A tryptophan, its broad indole ring carried on a loop, is the most distinctive residue of this site on a bacterial DUF4189 domain-containing protein. The binder facing it is a 70-residue minibinder. Nothing here has been measured: all structures and all effects on binding are computed.

Target sequence: MIPYGTGTNQSVCGEDPGYQSPSTPPPPLVKWAERWGAIATYEPAGILGQAAGMTSKSDAINTAMSECQKRGGGSNCKLDIWYSNQCVAMVVSDKSYNTSTGMTTDLATQKGMKTCIASGDPNCHVYYTACSMPERIQ

Starting binder: SREEWVRRELRRLGRANGLSDEEIERVIRAVMAAMRTSKYRVMVPLELPDGRTVFVLVEGDELEMLVRAN

Predicted complex (target, then binder):
Amino acid sequence: MIPYGTGTNQSVCGEDPGYQSPSTPPPPLVKWAERWGAIATYEPAGILGQAAGMTSKSDAINTAMSECQKRGGGSNCKLDIWYSNQCVAMVVSDKSYNTSTGMTTDLATQKGMKTCIASGDPNCHVYYTACSMPERIQ
Amino acid sequence: SREEWVRRELRRLGRANGLSDEEIERVIRAVMAAMRTSKYRVMVPLELPDGRTVFVLVEGDELEMLVRAN
Repeated sequence: MIPYGTGTNQSVCGEDPGYQSPSTPPPPLVKWAERWGAIATYEPAGILGQAAGMTSKSDAINTAMSECQKRGGGSNCKLDIWYSNQCVAMVVSDKSYNTSTGMTTDLATQKGMKTCIASGDPNCHVYYTACSMPERIQ
Repeated sequence: SREEWVRRELRRLGRANGLSDEEIERVIRAVMAAMRTSKYRVMVPLELPDGRTVFVLVEGDELEMLVRAN
């Protein structure tokens, strides 16, 4: 999100010898903040660490890795995916898993299920979904 | 061109999501402005006057649109 300009559209009390408030305030500027998520795993133990809605990429990655480590993955945890301003789905089978992104959890799930089913694996199903869509902050 | 593809996809998805031609043109302008600053991936949230929010993701050769009531 590009920040709005400075110094050209601001009013300040000390610069005008007369005081006057507008009868209709200008519309507020709309600002959006990026949101981040991540998934970390230790697949042999089935351990998942996750983060969603984080304000930075590094916070999302660190949170997901820390959760995986605390749940028993230790130094074996690996980062599977980081994503921003989207939703994620983890689809698992009896043999494997995949992660996919999309603008909705349904779309992310459809992509992950298609990948899993195409592999021929048994028992493909959604294990985890989350969204980290932009958040209006103003 | 990529620009022509993006405009065409935004019109197609916009109509499929019930956006008016004016709303679609607002979306196109916002996406084209964002693409001037990034060639591979842009994510554009846009609030429409009626309170709906349009999210557009352009990433590589893929484009997705979500229209959400707020």

The binder meets the target with three strands. Its Pro45, Thr53 and Phe55 lie against that tryptophan, Trp32, while its Met43, Phe55, Leu57, Glu64 and Leu66 gather around the target's Met103. Each candidate is compared with the template, the best design so far, which is initially the starting binder.

## Candidate 1

What does M43F/N70D do to binding?

Prediction: Predicted binding is improved, and this candidate becomes the template. On the binder's first strand, Phe43 touches the target's Asn85, Met103 and Pro134, as methionine does, and binder Glu47 gains contact with target Val30. The binder's terminal residue 70 has no lasting contact in either form. A rigid ring may fill the patch better than a flexible chain, though this pair does not separate the replacements.

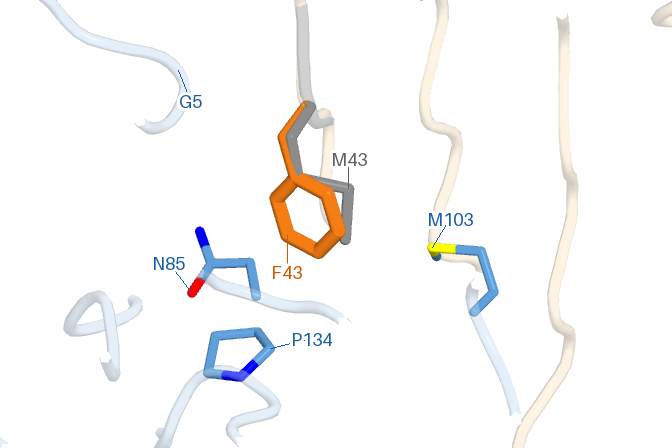
M43F near target Gly5, Asn85, Met103 and Pro134, with the old binder overlaid on the new pose, the old side chain gray, the new one orange and target residues blue. The close-ups each come from a single predicted structure, whose polar contacts are dashed; the text follows the consensus of the predictions, so the two can differ.

## Candidate 2

How does L57T compare with the template?

Prediction: It is predicted to bind more weakly and is set aside. Leu57, on the binder's second strand, rests against the target's Gln86 and Met103. The shorter, more polar threonine may cover them less well in this setting, but the candidate cannot be placed reliably enough to tell.

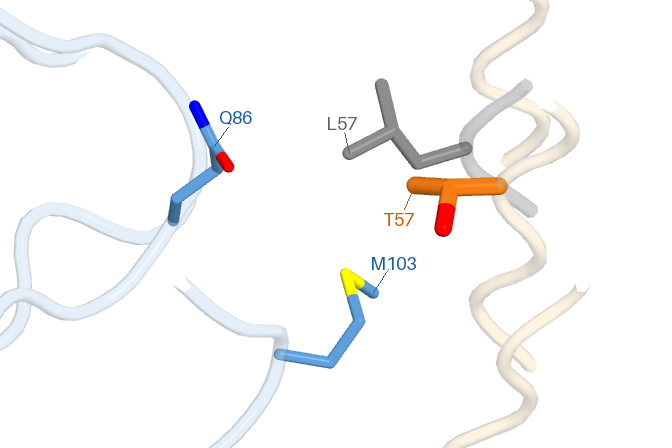
L57T beside target Gln86 and Met103.

## Candidate 3

What follows from F55V/L66M?

Prediction: Predicted affinity falls sharply, so the template stays. Binder Phe55 spans the target's Trp32, Met103, Met133 and Pro134, and Leu66 on the binder's third strand meets target Met103 and Thr104. The new geometry is uncertain. Valine probably cannot cover such a wide nonpolar patch, although the methionine may also contribute.

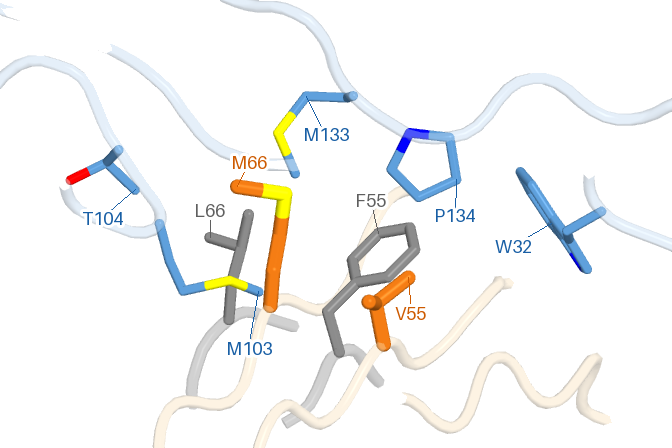
F55V/L66M with target Trp32, Met103, Thr104, Met133 and Pro134.

## Candidate 4

Where does T37H/E47M/E64F rank?

Prediction: It ranks lower and is dropped. In the template, binder Glu47 and Glu64 form salt bridges with target Arg136 and Lys111 respectively, while Thr37 on the binder's second helix only grazes target Gln10. No dependable complex emerges. Nonpolar side chains cannot preserve those charge pairs, which is one possible cost.

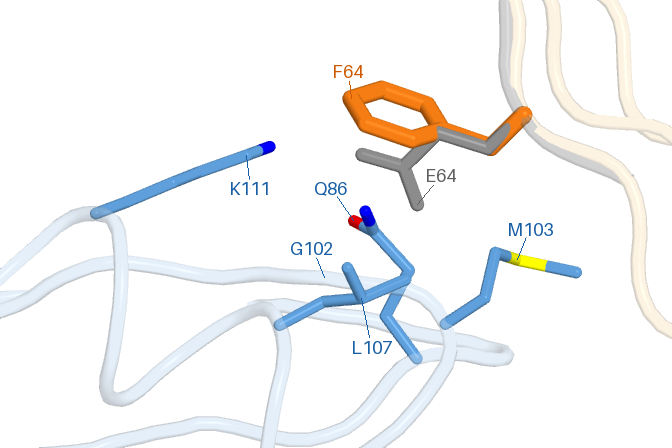
E64F among target Gln86, Gly102, Met103, Leu107 and Lys111.

## Candidate 5

What is the effect of F55W?

Prediction: Predicted binding is reduced, and the binder keeps Phe55. Tryptophan still reaches the target's Trp32, Met133 and Pro134, but not Met103. The binder shifts: its Glu47 gains a salt bridge to target Lys31, while its Phe43, Glu47 and Leu66 lose target Met103, Val30 and Thor104 respectively. The larger ring seems to disturb the surrounding fit.

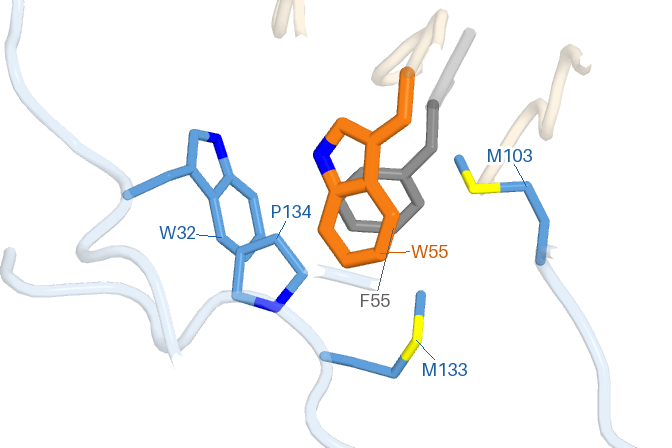
F55W with target Trp32, Met103, Met133 and Pro134.

## Candidate 6

How does E47M/L57W fare?

Prediction: It is predicted to bind much more weakly and is not kept. Binder Glu47 lies against target Val30 and Trp32 and pairs with Arg136, while binder Leu57 meets target Gln86 and Met103. Lost charge and added bulk could both matter, but the new contacts are unresolved.

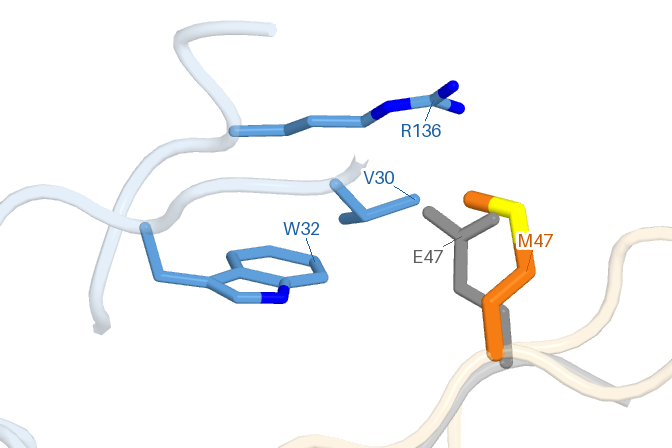
E47M near target Val30, Trp32 and Arg136.

## Candidate 7

What happens with R41A/F55N/L57M?

Prediction: The candidate ranks far lower, leaving the template in place. Binder Arg41 touches target Thr6 and hydrogen-bonds to Gln86 and the Ser84 backbone, bonds an alanine side chain cannot make. The binder also trades its ring against target Trp32 for a small amide and alters a partner of target Met103. With no trustworthy placement, the causes remain entangled.

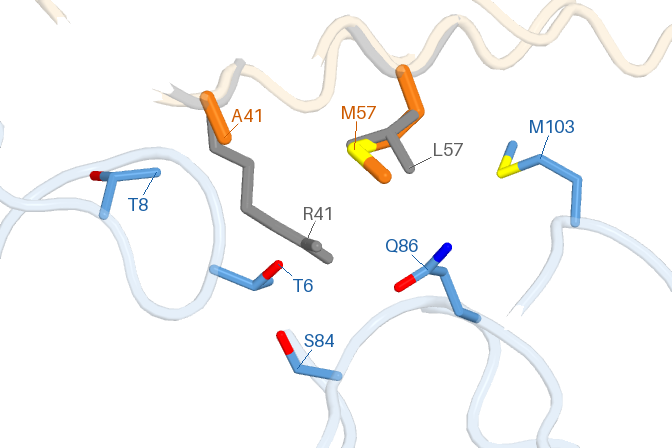
R41A/L57M with target Thr6, Thr8, Ser84, Gln86 and Met103.

## Candidate 8

How does binding respond to T53V?

Prediction: Predicted affinity rises, and the replacement enters the template. Both side chains sit on the binder's second strand against target Trp32. Valine swaps a hydroxyl for a methyl, which plausibly suits the indole better. As the binder resettles, its Glu64 picks up target Leu107 and its Leu66 leaves target Thr104.

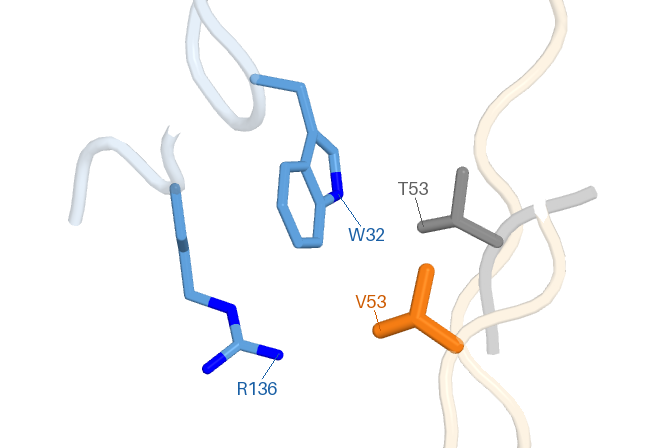
T53V beside target Trp32 and Arg136.

## Candidate 9

What comes of E47L/V53F/V56W?

Prediction: Predicted binding is greatly reduced, and the template holds. The binder gives up its salt bridge to target Arg136 and enlarges both Val53, against target Trp32, and Val56, which merely brushes target Met103. Crowding may compound the lost charge, though the modelled arrangement is too doubtful to show it.

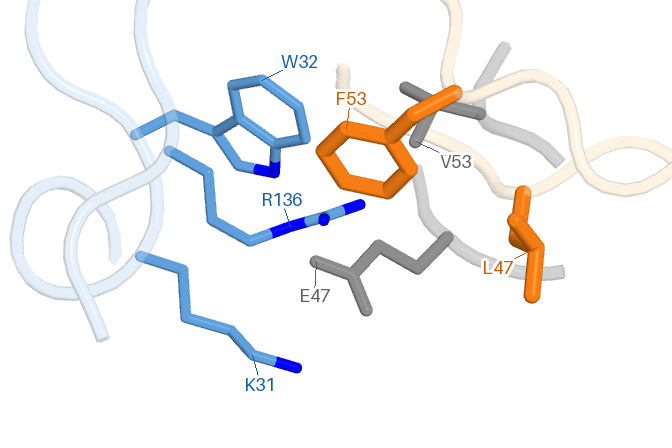
E47L/V53F with target Lys31, Trp32 and Arg136.

## Candidate 10

Where does E59D/R68Y stand?

Prediction: It ranks lower and is passed over. Binder residue 59 has no stable contact either way. On the binder's third strand, Arg68 skims the target's Trp32, Met133 and Pro134, whereas tyrosine skims only Trp32. The binder moves, and its Arg41 gains a hydrogen bond to target Gln86. These contacts do not clearly explain the decline.

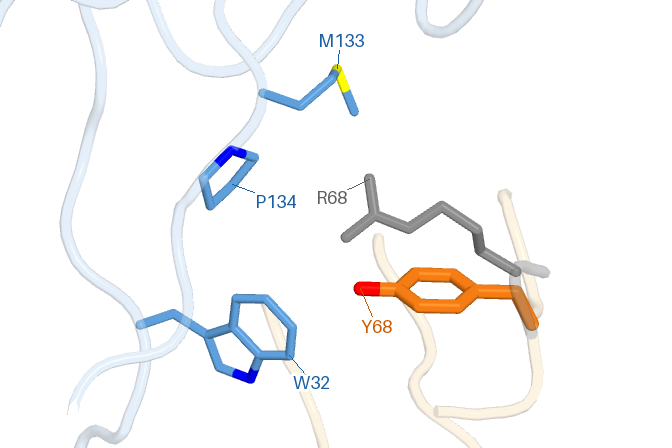
R68Y near target Trp32, Met133 and Pro134.

## Candidate 11

What does L57F/E59D change?

Prediction: Predicted affinity falls, so neither replacement is retained. Binder Phe57 keeps leucine's contacts with target Gln86 and Met103, and binder Asp59 finds no steady partner. In a shifted pose, binder Leu66 regains target Thr104, but binder Arg41 loses its hydrogen bond to the target's Ser84 backbone. The bulkier ring may be nudging the sheet out of place.

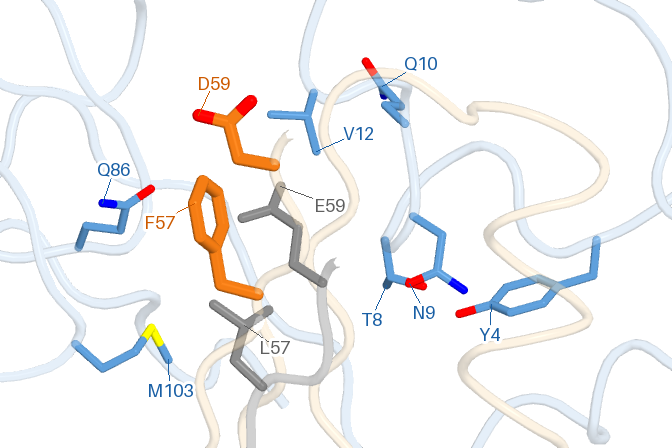
L57F/E59D with target Tyr4, Thr8, Asn9, Gln10, Val12, Gln86 and Met103.

## Candidate 12

How does L57T/E59K/E64D fare?

Prediction: It is predicted to bind much more tightly and becomes the template. Binder Thr57 still meets target Gln86 and Met103. Binder Lys59, unlike the glutamate, lies along target Trp82 and hydrogen-bonds to its backbone. Binder Asp64 stays against target Met103 and bonds to Gln86, giving up the target's Met103 backbone, Leu107 and the Lys111 salt bridge.

The binder also repositions. Its Tyr40 reaches target Trp82, and its Arg41 exchanges the target's Ser84 backbone for a salt bridge with Glu34 and contact with Trp36. Binder Phe43 and Phe55 lose target Met103 and Met133 respectively. Since L57T alone ranks lower on an earlier template, its effect may depend on its neighbours, and no single replacement can take the credit.

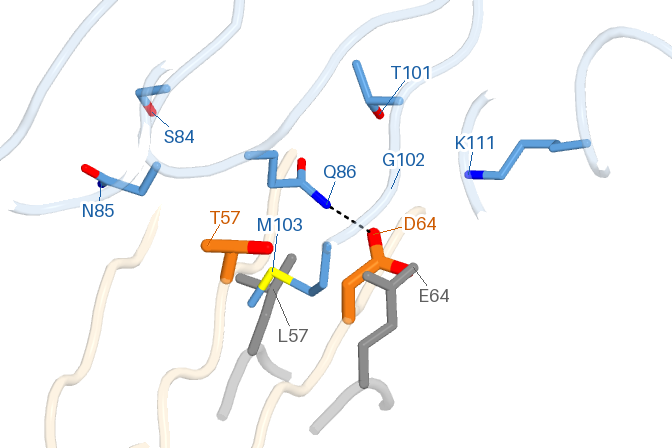
L57T/E64D among target Ser84, Asn85, Gln86, Thr101, Gly102, Met103 and Lys111.

## Candidate 13

What is the result of P45D/L66I/R68K?

Prediction: Predicted affinity falls steeply, and the candidate is discarded. Binder Pro45 and Arg68 both lean on target Trp32, and binder Leu66 on target Met103. A carboxylate in place of proline's nonpolar ring is a plausible liability beside the indole, but no reliable structure confirms this.

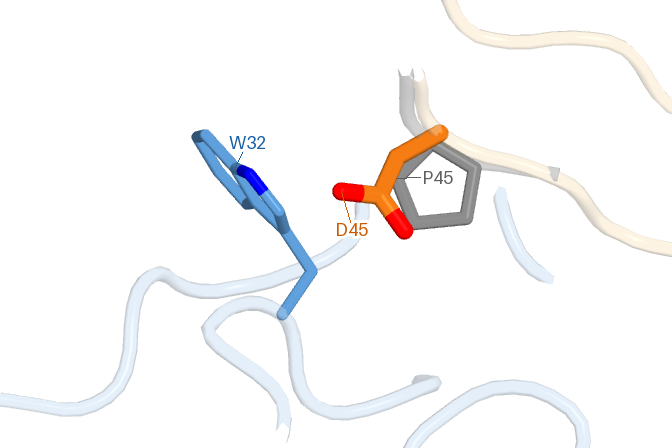
P45D beside target Trp32.

## Candidate 14

How does F43W compare?

Prediction: It is predicted to bind more weakly, so the binder retains Phe43. Either ring touches the target's Trp32, Glu34, Asn85 and Pro134, and the contacts therefore leave the difference unexplained. The space may simply fit a phenyl ring better.

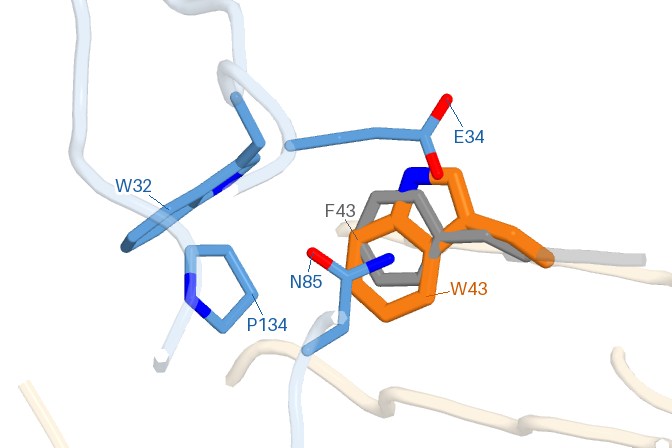
F43W with target Trp32, Glu34, Asn85 and Pro134.

## Candidate 15

What does A33I/E47W do?

Prediction: Predicted binding is reduced, and the template stands. Residue 33, on the binder's second helix, has no persistent target contact in either form. Binder Glu47 forms salt bridges with target Lys31 and Arg136 and a hydrogen bond with Trp32. In the shifted complex, tryptophan offers only contact with target Val30, probably a poor exchange for that polar network.

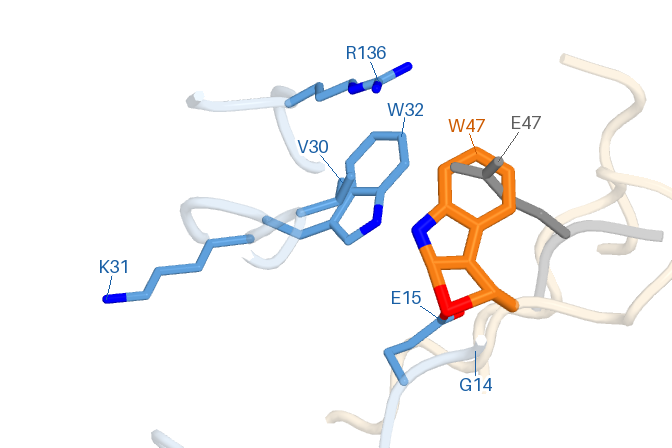
E47W near target Gly14, Glu15, Val30, Lys31, Trp32 and Arg136.

## Candidate 16

Where does V56T/D64E/D70N rank?

Prediction: It ranks far lower and goes no further. In the template, binder Val56 grazes target Met103, binder Asp64 bonds to target Gln86, and binder Asp70 now touches target Trp32. The candidate's own contacts cannot be assigned. Two replacements restore starting residues, which may no longer suit the repositioned binder, though V56T could also be responsible.

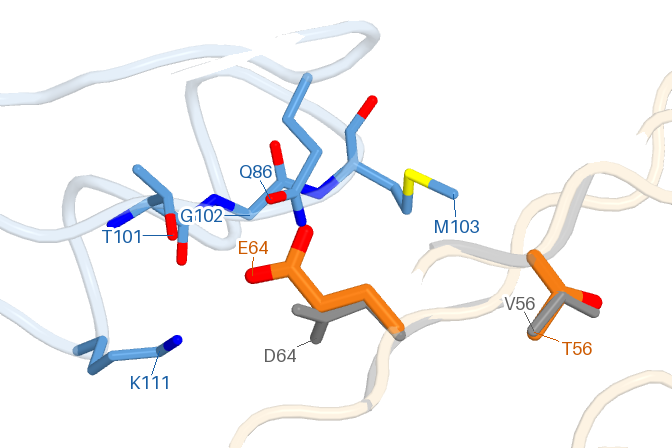
V56T/D64E with target Gln86, Thr101, Gly102, Met103 and Lys111.

## Candidate 17

What follows from R41L/F55I?

Prediction: Predicted binding is sharply reduced, and both replacements are rejected. Binder Arg41 pairs with the target's Glu34, bonds to Ser84 and lies against Trp36 and Trp82, while binder Phe55 covers target Trp32 and Pro134. No clear binding mode appears. Losing arginine's polar interactions, the aromatic ring, or both is the likely cause.

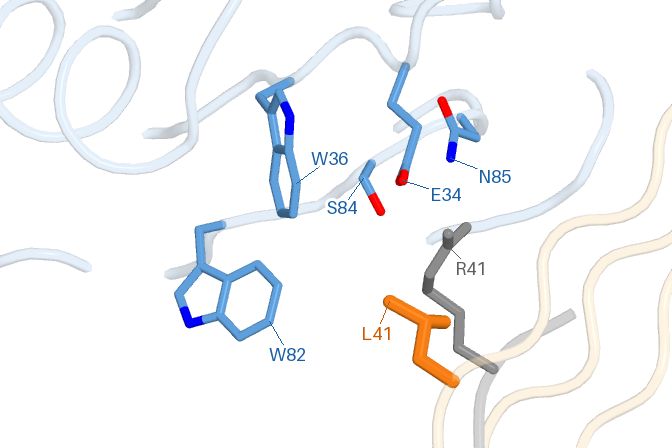
R41L among target Glu34, Trp36, Trp82, Ser84 and Asn85.

## Candidate 18

What happens with F43M on this template?

Prediction: The candidate is predicted to bind far more weakly, so binder Phe43 stays. Methionine holds the target's Asn85 and Pro134 but loses Trp32 and Glu34. The binder shifts: its Tyr40 and Arg41 leave target Trp82 and its Thr57 leaves target Gln86, although its Lys59 gains a hydrogen bond to that glutamine. This lone replacement suggests that the ring helps seat the wider interface.

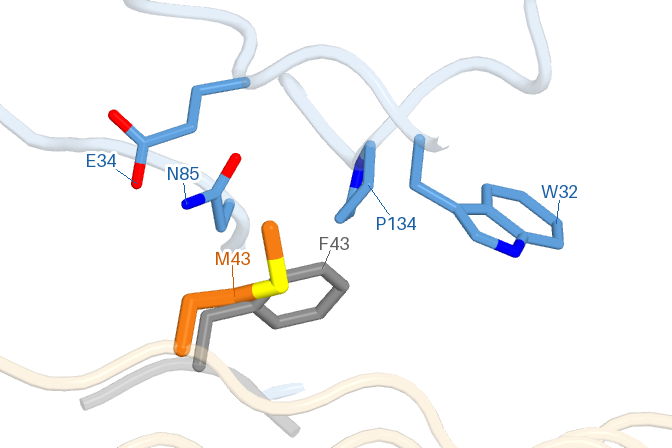
F43M with target Trp32, Glu34, Asn85 and Pro134.

## Candidate 19

How does binding respond to F55M/V56F/D64Q?

Prediction: Predicted affinity falls a long way, and the template is kept. The binder loses its ring against target Trp32 and Pro134, gains bulk at a position barely reaching target Met103, and has a longer, neutral residue in place of the aspartate bonded to target Gln86. Any of these could matter, and the complex is too uncertain to distinguish them.

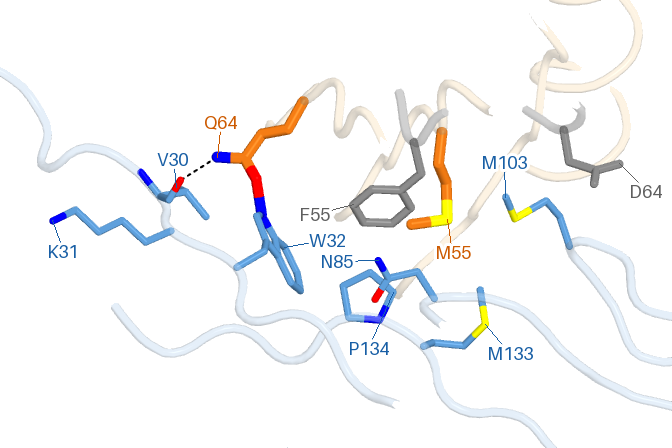
F55M/D64Q with target Val30, Lys31, Trp32, Asn85, Met103, Met133 and Pro134.

## What this target wants

The best design overall is candidate 12, which carries M43F/T53V/L57T/E59K/E64D/N70D. It ranks far higher than the starting binder, and its interface is predicted with confidence.

Final binder: SREEWVRRELRRLGRANGLSDEEIERVIRAVMAAMRTSKYRVFVPLELPDGRVVFVTVKGDELDMLVRAD

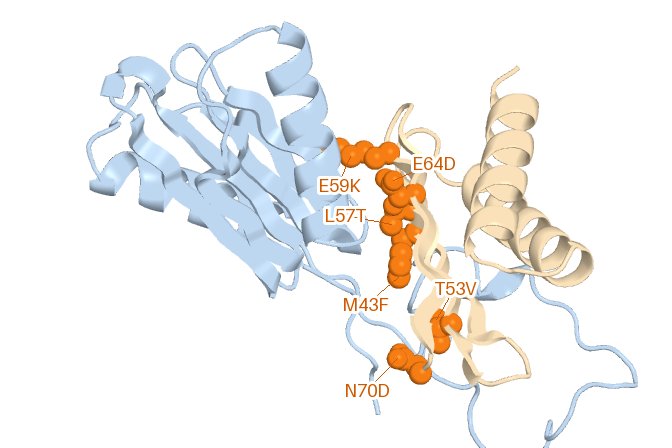
The whole final complex, with the target pale blue, the binder pale orange and side chains that differ from the start as orange spheres.

Around the target's Trp32 and Pro134, the predictions favor closely sized nonpolar side chains: phenylalanine at binder positions 43 and 55, valine at 53 and probably proline at 45. Single replacements support the choices at 43, 53 and 55.

Beside that patch they favor specific polar partners, although this evidence comes from combined replacements. Binder Glu47 complements target Lys31 and Arg136, binder Arg41 pairs with target Glu34, and binder Tyr40 and Lys59 engage target Trp82. At the target's Gln86 and Met103, the preferred binder residues are the short Thr57 and Asp64, taken together with Lys59, while binder Leu66 adds cover for the methionine.

The predictions disfavor tryptophan at binder position 43 or 55, methionine at 43, and threonine at 57 introduced alone. Every candidate that removes the charge at 41 or 47, or the aromatic ring at 55, also ranks lower, so those features are best preserved.